# Side-chain swaps in a minibinder for bacterial valyl-tRNA synthetase

Target, bacterial valyl-tRNA synthetase (possibly a single domain): MADDLGSDAPHLPTPAQIEAYGNGGFRFGGMSHRGSLLCFPDGMWAWPVASMADVSERTLAQVFARGETLDVFLIGAGRDPALLPQRLRALFHDHSISVDVMTTGAAVRTYNVLLAENRRAGVGLIAVD

Starting minibinder: DDDEYDDEDDDEDYEIILRASAYNYRRGERRRRTFKAYYFPEWQKGRYTVRRAIRKQKRYIREYFRDKGYEDIEIEVEKRRLRR

Co-folded model of the target and the binder:
């Protein structure tokens, strides 16, 4: 009981192909998941981010904690392209993680390719309707 | 195992909590992990019943533990009906 206490239970302990997105969520692993999504080689989690304005050092903390296991991190910024603030880009650089920002749809497609190639990749996907 | 069959309609929205426990005899270690998922029939389009979706999620969890050398895998499932 004490091993997994807290507010951030994962959806899955491994990554899975993202089968669909929209309606404020994502389908993967045979289930539907409402809200934004954070995926790594070691699992898939809810991401408490509704827009690029919510992307910060705090909401990216899980990403930076994995600096030794990630080569690239994708950000699906929602419906429209967005810029990542320079401060955050510097943090990715300091952890030797390449970062790319794109629309959520593009990020889903790119992540699925990287996952199929067994790349050391993560993704943060902001949900769209 | 709390994953009992029931006769609830597959047209309902569910929050699903899966609580797993497993033991690694080589390391002398018990590990517990909790997972959260949702089932929205509208998004499933008839591909998976809620029972089948839970079975698939359990498969991911069991494979994870086996891959890490864990045995005696037990998964407790709690289904919670949601309002739309």
């Amino acid at each position: 009981m004490a091993d997994d206490l807290g507010s951030d239970a994962p959806h899955l302990p491994t990554p899975a192909q993202i089968e669909a997105y929209g309606n404020g969520g994502f389908r993967f692993g045979g289930m539907s998941h409402r809200g934004s999504l954070l995926c790594f080689p070691d699992g898939m989690w809810a991401w408490p981010v509704a827009s690029m304005a919510d992307v910060s050092e705090r909401t990216l903390a899980q990403v930076f904690a994995r600096g030794e296991t990630l080569d690239v991190f994708l950000i699906g910024a929602g419906r429209d392209p967005a810029l990542l603030p320079q401060r955050l880009r510097a943090l990715f650089h300091d952890h030797s993680i390449s970062v790319d920002v794109m629309t959520t749809g593009a990020a889903v497609r790119t992540y699925n390719v990287l996952l199929a190639e067994n790349r050391r990749a993560g993704v943060g996907l902001i949900a769209v309707d | 195992d709390d994953d009992e069959y029931d006769d609830e309609d597959d047209d309902e929205d569910y929050e699903i909590i899966l609580r797993a426990s497993a033991y690694n005899y080589r390391r002398g270690e018990r590990r517990r992990r909790t997972f959260k998922a949702y089932y929205f029939p509208e998004w499933q389009k008839g591909r998976y019943t809620v029972r089948r979706a839970i079975r698939k999620q359990k498969r991911y969890i069991r494979e994870y533990f086996r891959d890490k050398g864990y045995e005696d895998i037990e998964i407790e499932v709690e289904k919670r009906r949601l309002r739309r």

All structures and binding effects here are model predictions, and experiments might show something different.

## Ala37Ile and Gln57Lys

With Ala37Ile and Gln57Lys applied, predicted binding was greatly reduced from that of the starting design, the first baseline. Binder Ala37, in strand 2, and Gln57, in helix 2, had both rested against target Met31. The mutant could not be placed reliably on the target. Added bulk or charge near the methionine may have been responsible, but the swaps could not be separated.

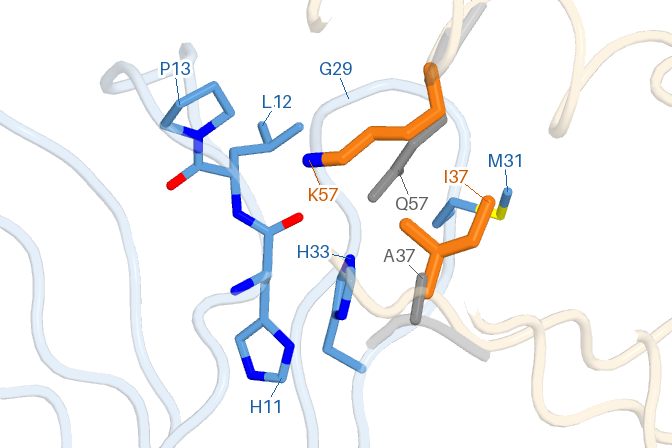
Gln57Lys and Ala37Ile near target Met31, with the mutant laid onto the earlier pose; old side chains are gray, new ones orange and target residues blue. These views use one predicted model apiece and draw its polar contacts as dashes; the discussion ignores those that don't recur across predictions.

## Arg30Leu and Tyr60Asn

There was reason to expect that Arg30Leu with Tyr60Asn made binding weaker. Binder Arg30, in strand 2, had made no lasting contact, whereas Tyr60, in helix 2, had covered target Leu12, Ala16 and Gly29. The mutant's pose was uncertain. Losing the ring seemed the likelier cause, since a small amide covers nonpolar surface poorly.

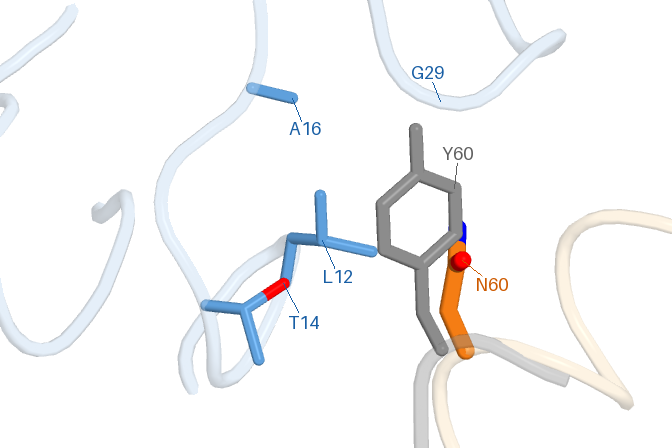
Tyr60Asn beside target Leu12, Thr14, Ala16 and Gly29.

## Phe40Leu

For Phe40Leu, the predicted outcome was essentially unchanged affinity. Leucine lay against target Ser32 and Arg34 just as phenylalanine had, suggesting that this binder loop position did not need an aromatic ring. The baseline kept Phe40.

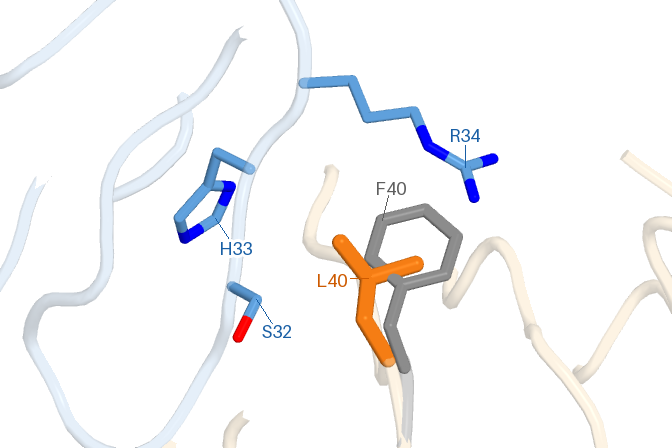
Phe40Leu beside target Ser32, His33 and Arg34.

## Phe40Arg and Tyr64Arg

With Phe40Arg and Tyr64Arg in place, modelled binding fell sharply, and no dependable pose emerged. The first swap put a positive charge where the binder had met target Arg34, inviting repulsion. The second removed a helix 2 ring from target Pro13 and Thr14. Either could have done the damage.

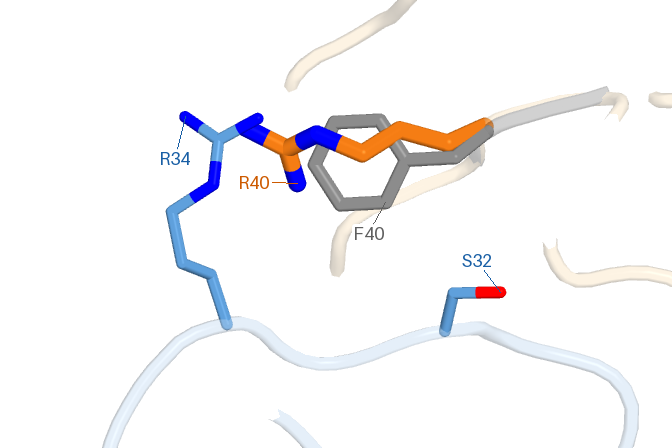
Phe40Arg near target Ser32 and Arg34, with the mutant laid onto the earlier pose.

## Tyr60Ser

Tyr60Ser was expected to weaken binding. Serine kept a hydroxyl but lacked the ring that had spanned target Leu12, Ala16 and Gly29, and the binder's placement became uncertain. This lone swap supported the idea that position 60 needed a broad packing surface.

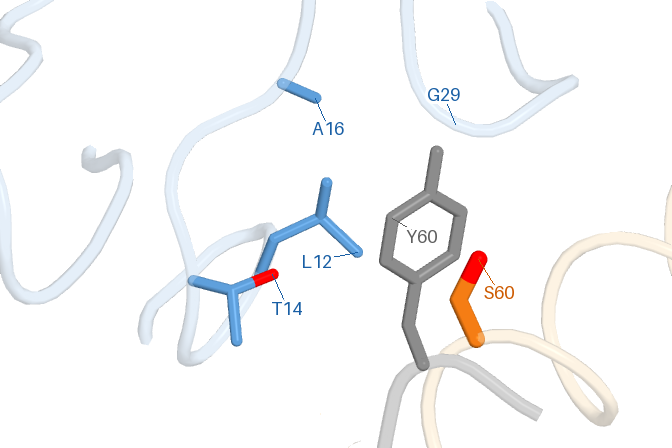
Tyr60Ser beside target Leu12, Thr14, Ala16 and Gly29.

## Tyr64Gln

The prediction for Tyr64Gln was a large loss of affinity. Binder Tyr64 had leaned on target Pro13 and Thr14, and with glutamine there the complex had no reliable pose. Aromatic faces pack well against proline, an interaction that neither glutamine nor the earlier arginine was likely to reproduce.

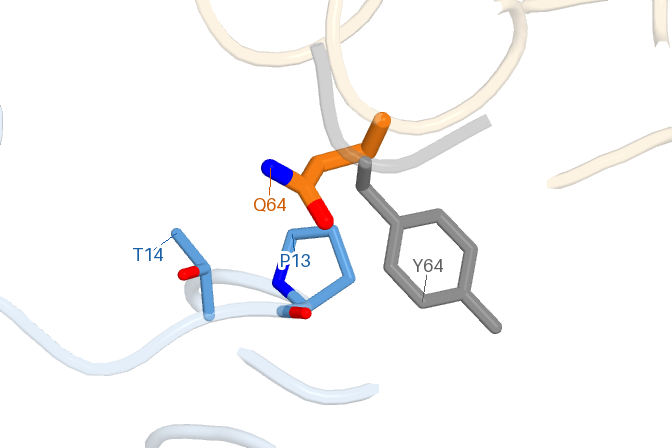
Tyr64Gln beside target Pro13 and Thr14.

## Lys36Glu and Tyr38Leu

With Lys36Glu and Tyr38Leu applied, predicted binding was much reduced. Both binder residues sat in strand 2, where the backbone of Lys36 had hydrogen-bonded to target Pro10 and His11, and that of Tyr38 to target Ser32. Such bonds can in principle survive a change of side chain, so the old contacts did not explain why the mutant lacked a clear pose.

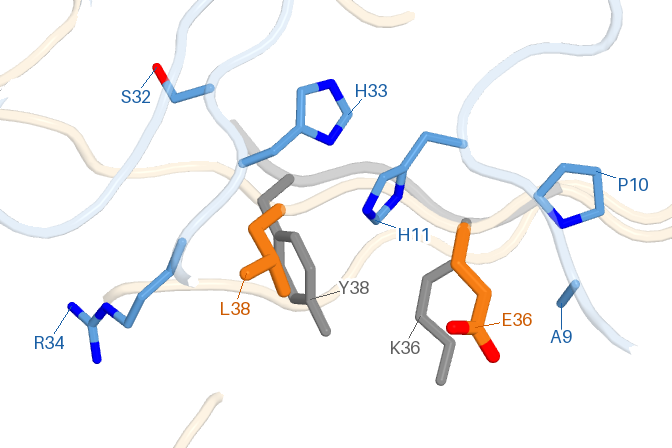
Lys36Glu and Tyr38Leu beside target Ala9 to His11 and Ser32 to Arg34.

## Arg32Glu, Ala37Leu and Tyr60Arg

There was reason to expect much weaker binding from Arg32Glu, Ala37Leu and Tyr60Arg, and the mutant's position on the target was unresolved. Binder Arg32, in strand 2, had only grazed target Asp3 and Asp4, though glutamate could repel them. Leucine may have crowded target Met31, while arginine removed the Tyr60 ring from target Leu12, Ala16 and Gly29. No single swap could be blamed.

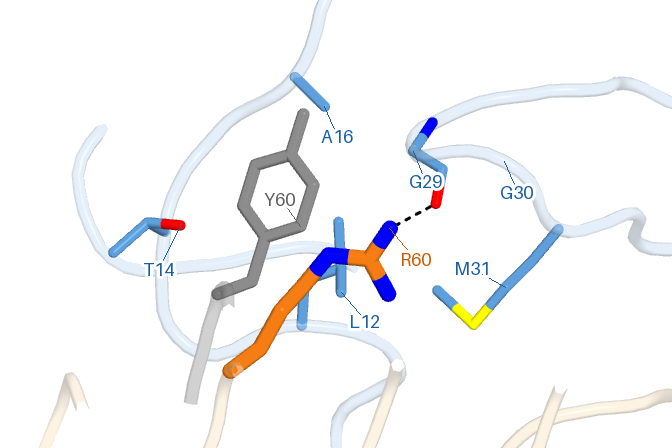
Tyr60Arg near target Leu12, Ala16 and Gly29.

## Ala53Met

For Ala53Met, the predicted outcome was a gain of affinity. In helix 2, methionine met target Met31 as alanine had, and its longer, flexible, nonpolar chain probably filled the space better.

Elsewhere, binder Tyr38 settled against target His11, binder Glu42 formed a salt bridge with target Arg34, and binder Gln57 hydrogen-bonded to the backbone of target Gly29. Binder Ile16 lost touch with target Met31. This mutant became the baseline.

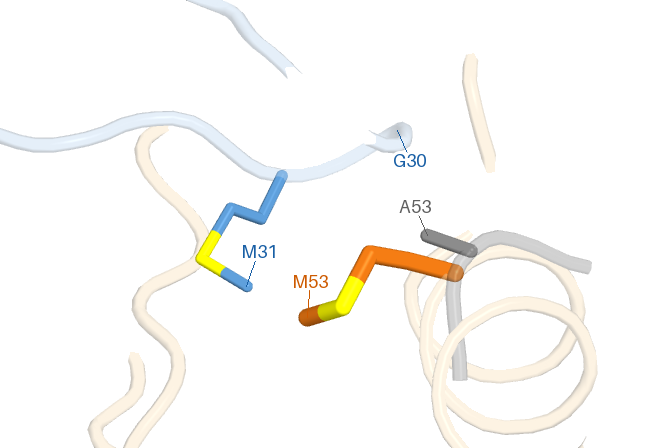
Ala53Met beside target Gly30 and Met31.

## Trp43Leu, Arg47Lys and Phe65Tyr

With Trp43Leu, Arg47Lys and Phe65Tyr applied, modelled binding was greatly enhanced. In the baseline, binder loop residue Trp43 had lain over target Gly22, Gly24, Gly25 and Ser32. Leucine instead met target Asn23, Gly25, Ser32 and Arg34, and its backbone hydrogen-bonded to target Arg27.

Binder Lys47 lay against target Arg27, where Arg47 had held no stable contact, and binder Gln44 gained packing on target Ser32. Position 65, in helix 2, made no lasting contact with either side chain. A smaller residue at 43 may have let the loop seat better, though no swap was isolated. All three entered the baseline.

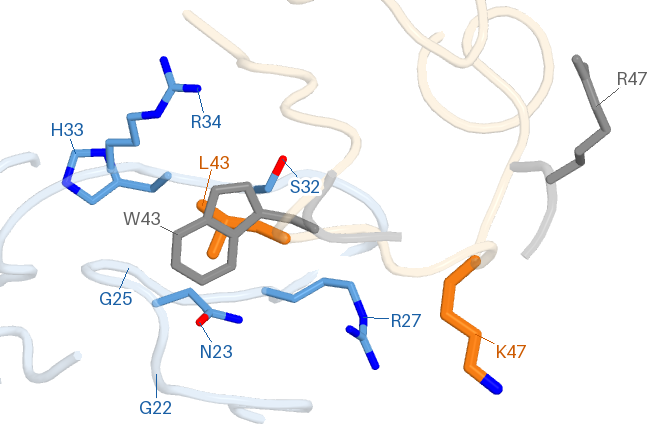
Trp43Leu and Arg47Lys near target Asn23, Gly25, Arg27, Ser32 and Arg34.

## Leu43Asn

Leu43Asn was expected to make binding far weaker. Asparagine only brushed target Asn23, Ser32 and Arg34, and the backbone bond to target Arg27 disappeared. Binder Tyr38 and Phe40 also lost hydrogen bonds to target Ser32, as did binder Gln44 to target Gly30. New packing of binder Arg33 on target Pro13 did not compensate.

Asparagine is close to leucine in size but polar, so nonpolar packing here probably held the neighbouring bonds in place.

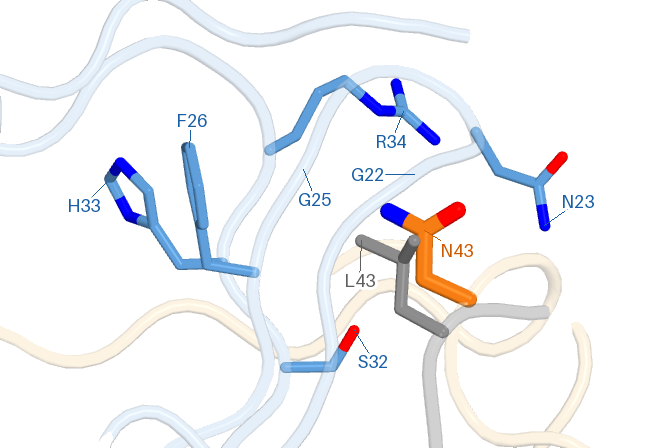
Leu43Asn near target Asn23, Gly25, Ser32 and Arg34.

## Tyr39Phe and Gln57Val

The prediction for Tyr39Phe with Gln57Val was a gain of affinity. Binder position 39, in strand 2, skimmed target Ser32 before and after. Valine at 57 gave up glutamine's hydrogen bond to target Gly29 and its packing on target Met31, making only light contact with these and with target His11 and Leu12.

Binder Lys56 gained a salt bridge to target Glu19, while binder Phe35 and Tyr60 gained packing on target His11 and Ala16, respectively. Binder Leu43 left target Gly25, and binder Lys56 left target Gly30. The benefit may therefore have come indirectly, from a resettling of helix 2. Both swaps were carried into the baseline.

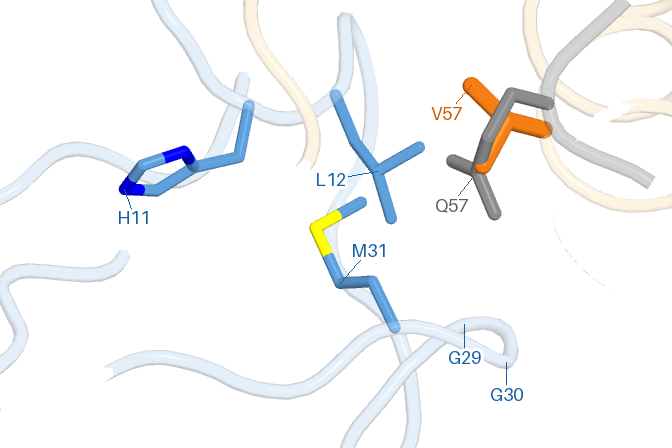
Gln57Val near target His11, Leu12, Gly29 and Met31.

## Ala37Val and Gln44Leu

With Ala37Val and Gln44Leu applied, predicted binding dropped steeply. Valine kept the contact with target Met31 and added target His11, but binder Phe35 and Tyr38 lost their packing on that histidine, and binder Met53 left target Gly30.

In the binder loop, Gln44 had hydrogen-bonded to the backbone of target Gly30 and Ser32 and to the serine's side chain. Leucine lay against target Arg27, Met31 and Ser32, but had no amide to make those bonds. Their loss was a plausible cause, although crowding by valine could also have contributed.

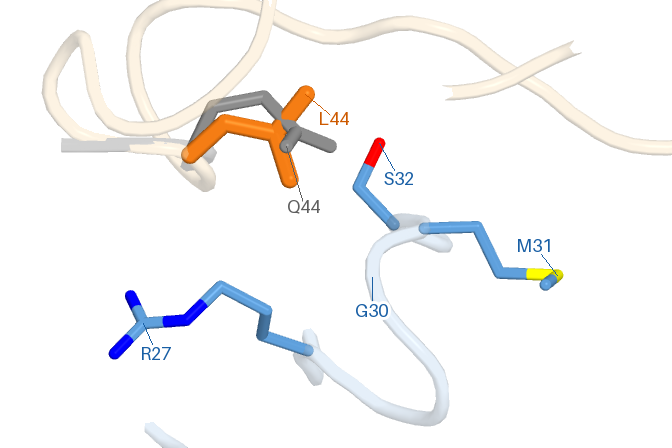
Gln44Leu beside target Arg27, Gly30, Met31 and Ser32.

## Ala37Gly and Lys47Glu

There was reason to expect weaker binding from Ala37Gly with Lys47Glu. Without alanine's methyl group, binder position 37 scarcely reached target Met31 or His11, and glycine may also have loosened the strand. Glu47 lay against target Arg27, which lysine had only grazed in the baseline, but formed no salt bridge.

Binder Tyr48 gained a hydrogen bond to target Glu19 and packing on target Arg27, while binder Gln44 lost its bond to the backbone of target Ser32. Glycine was the more obvious suspect, though it was not tested alone.

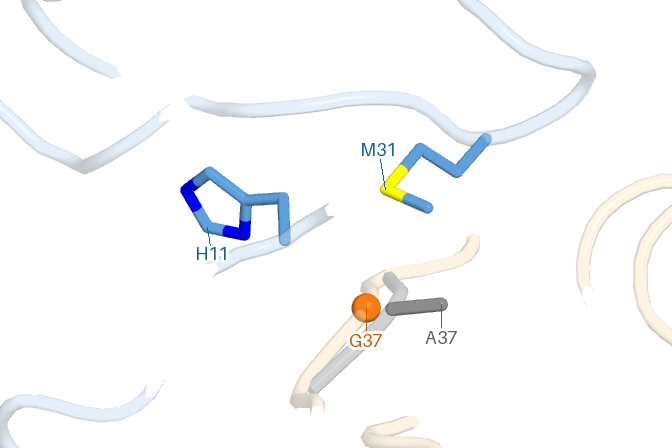
Ala37Gly beside target His11 and Met31.

## Leu43Ile

For Leu43Ile, predicted affinity was about the same. Isoleucine kept the packing on target Ser32 and Arg34 and the backbone bond to target Arg27, trading target Asn23 for Gly25. Set beside the asparagine result, this suggested that nonpolar character mattered more than exact branching. Leu43 stayed in the baseline.

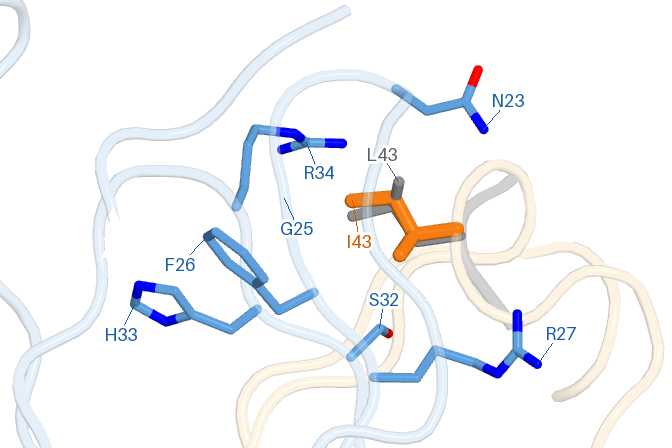
Leu43Ile near target Asn23, Gly25, Arg27, Ser32 and Arg34.

## Phe39Met, Glu42Lys and Tyr60Asp

With Phe39Met, Glu42Lys and Tyr60Asp applied, modelled binding was reduced. Binder position 39 remained at the fringe of the interface. Reversing the charge at loop position 42 removed the salt bridge to target Arg34, and aspartate at 60 kept none of tyrosine's packing on target Leu12, Ala16 and Gly29. Binder Lys56 also lost its bridge to target Glu19. The result fitted the earlier swaps at 60, but the lost charge pairs may have shared the blame.

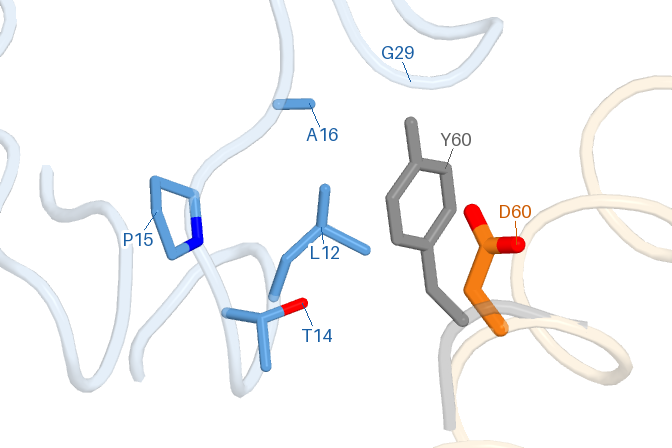
Tyr60Asp near target Leu12, Ala16 and Gly29.

## Phe40Leu and Tyr48Ile

Phe40Leu with Tyr48Ile was expected to leave binding neither stronger nor weaker. Leu40 preserved the packing on target Ser32, His33 and Arg34 and the backbone bond to target Ser32. In the binder loop, Ile48 only brushed target Gly30, where tyrosine had packed.

Binder Asp13 lost a salt bridge to target Arg34, and at target Ser32 binder Tyr38 gained a hydrogen bond while binder Gln44 lost one. These shifts apparently cost little overall, and neither swap was kept.

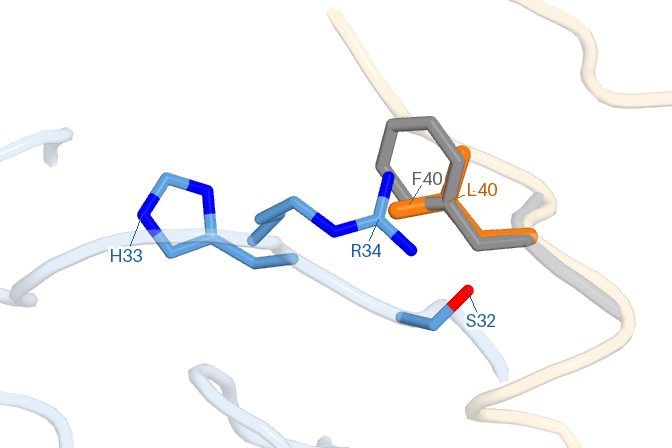
Phe40Leu beside target Ser32, His33 and Arg34.

## The resulting design

The best design carried Tyr39Phe, Trp43Leu, Arg47Lys, Ala53Met, Gln57Val and Phe65Tyr. It was predicted to bind far better than the starting design, with a confidently modelled interface.

Final minibinder: DDDEYDDEDDDEDYEIILRASAYNYRRGERRRRTFKAYFFPELQKGKYTVRRMIRKVKRYIREYYRDKGYEDIEIEVEKRRLRR

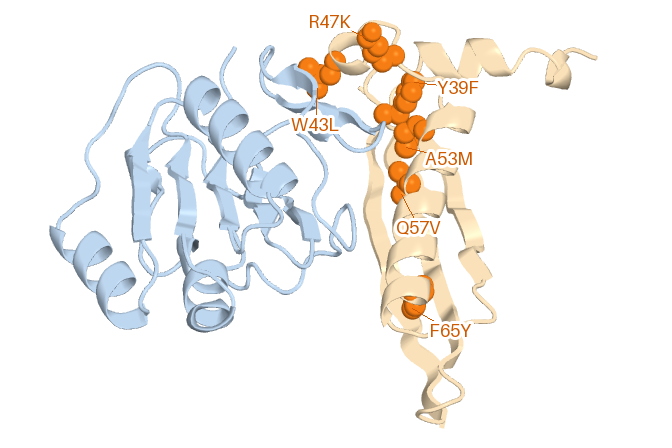
The final complex, with the target pale blue, the binder pale orange and side chains that differ from the start shown as orange spheres.

## What this target wants from a binder

The predictions favored a binder strand anchored by backbone hydrogen bonds, from Lys36 to target Pro10 and His11 and from Tyr38 to target Ser32, with binder Phe35 covering target Pro10 to Pro13. Around target Met31, they favored methionine at binder position 53 and alanine at 37. Every mutant that enlarged or shrank residue 37 fared worse, though each carried other swaps.

In helix 2, the predictions favored tyrosine at 60 over target Leu12, Ala16 and Gly29, and at 64 against target Pro13 and Thr14. In the binder loop, they favored leucine or isoleucine at 43, phenylalanine or leucine at 40, and probably glutamine at 44 for its bonds to target Gly30 and Ser32. Binder Asp13 and Glu42 paired with target Arg34, and binder Lys56 with target Glu19, although the Asp13 bridge appeared dispensable.

The clearest things to avoid, in these models, were polar replacements for the packing side chains at binder positions 43, 60 and 64. Evidence from combined swaps also argued, less firmly, against positive charge facing target Arg34 and against trading the hydrogen bonds of binder Gln44 for nonpolar contact.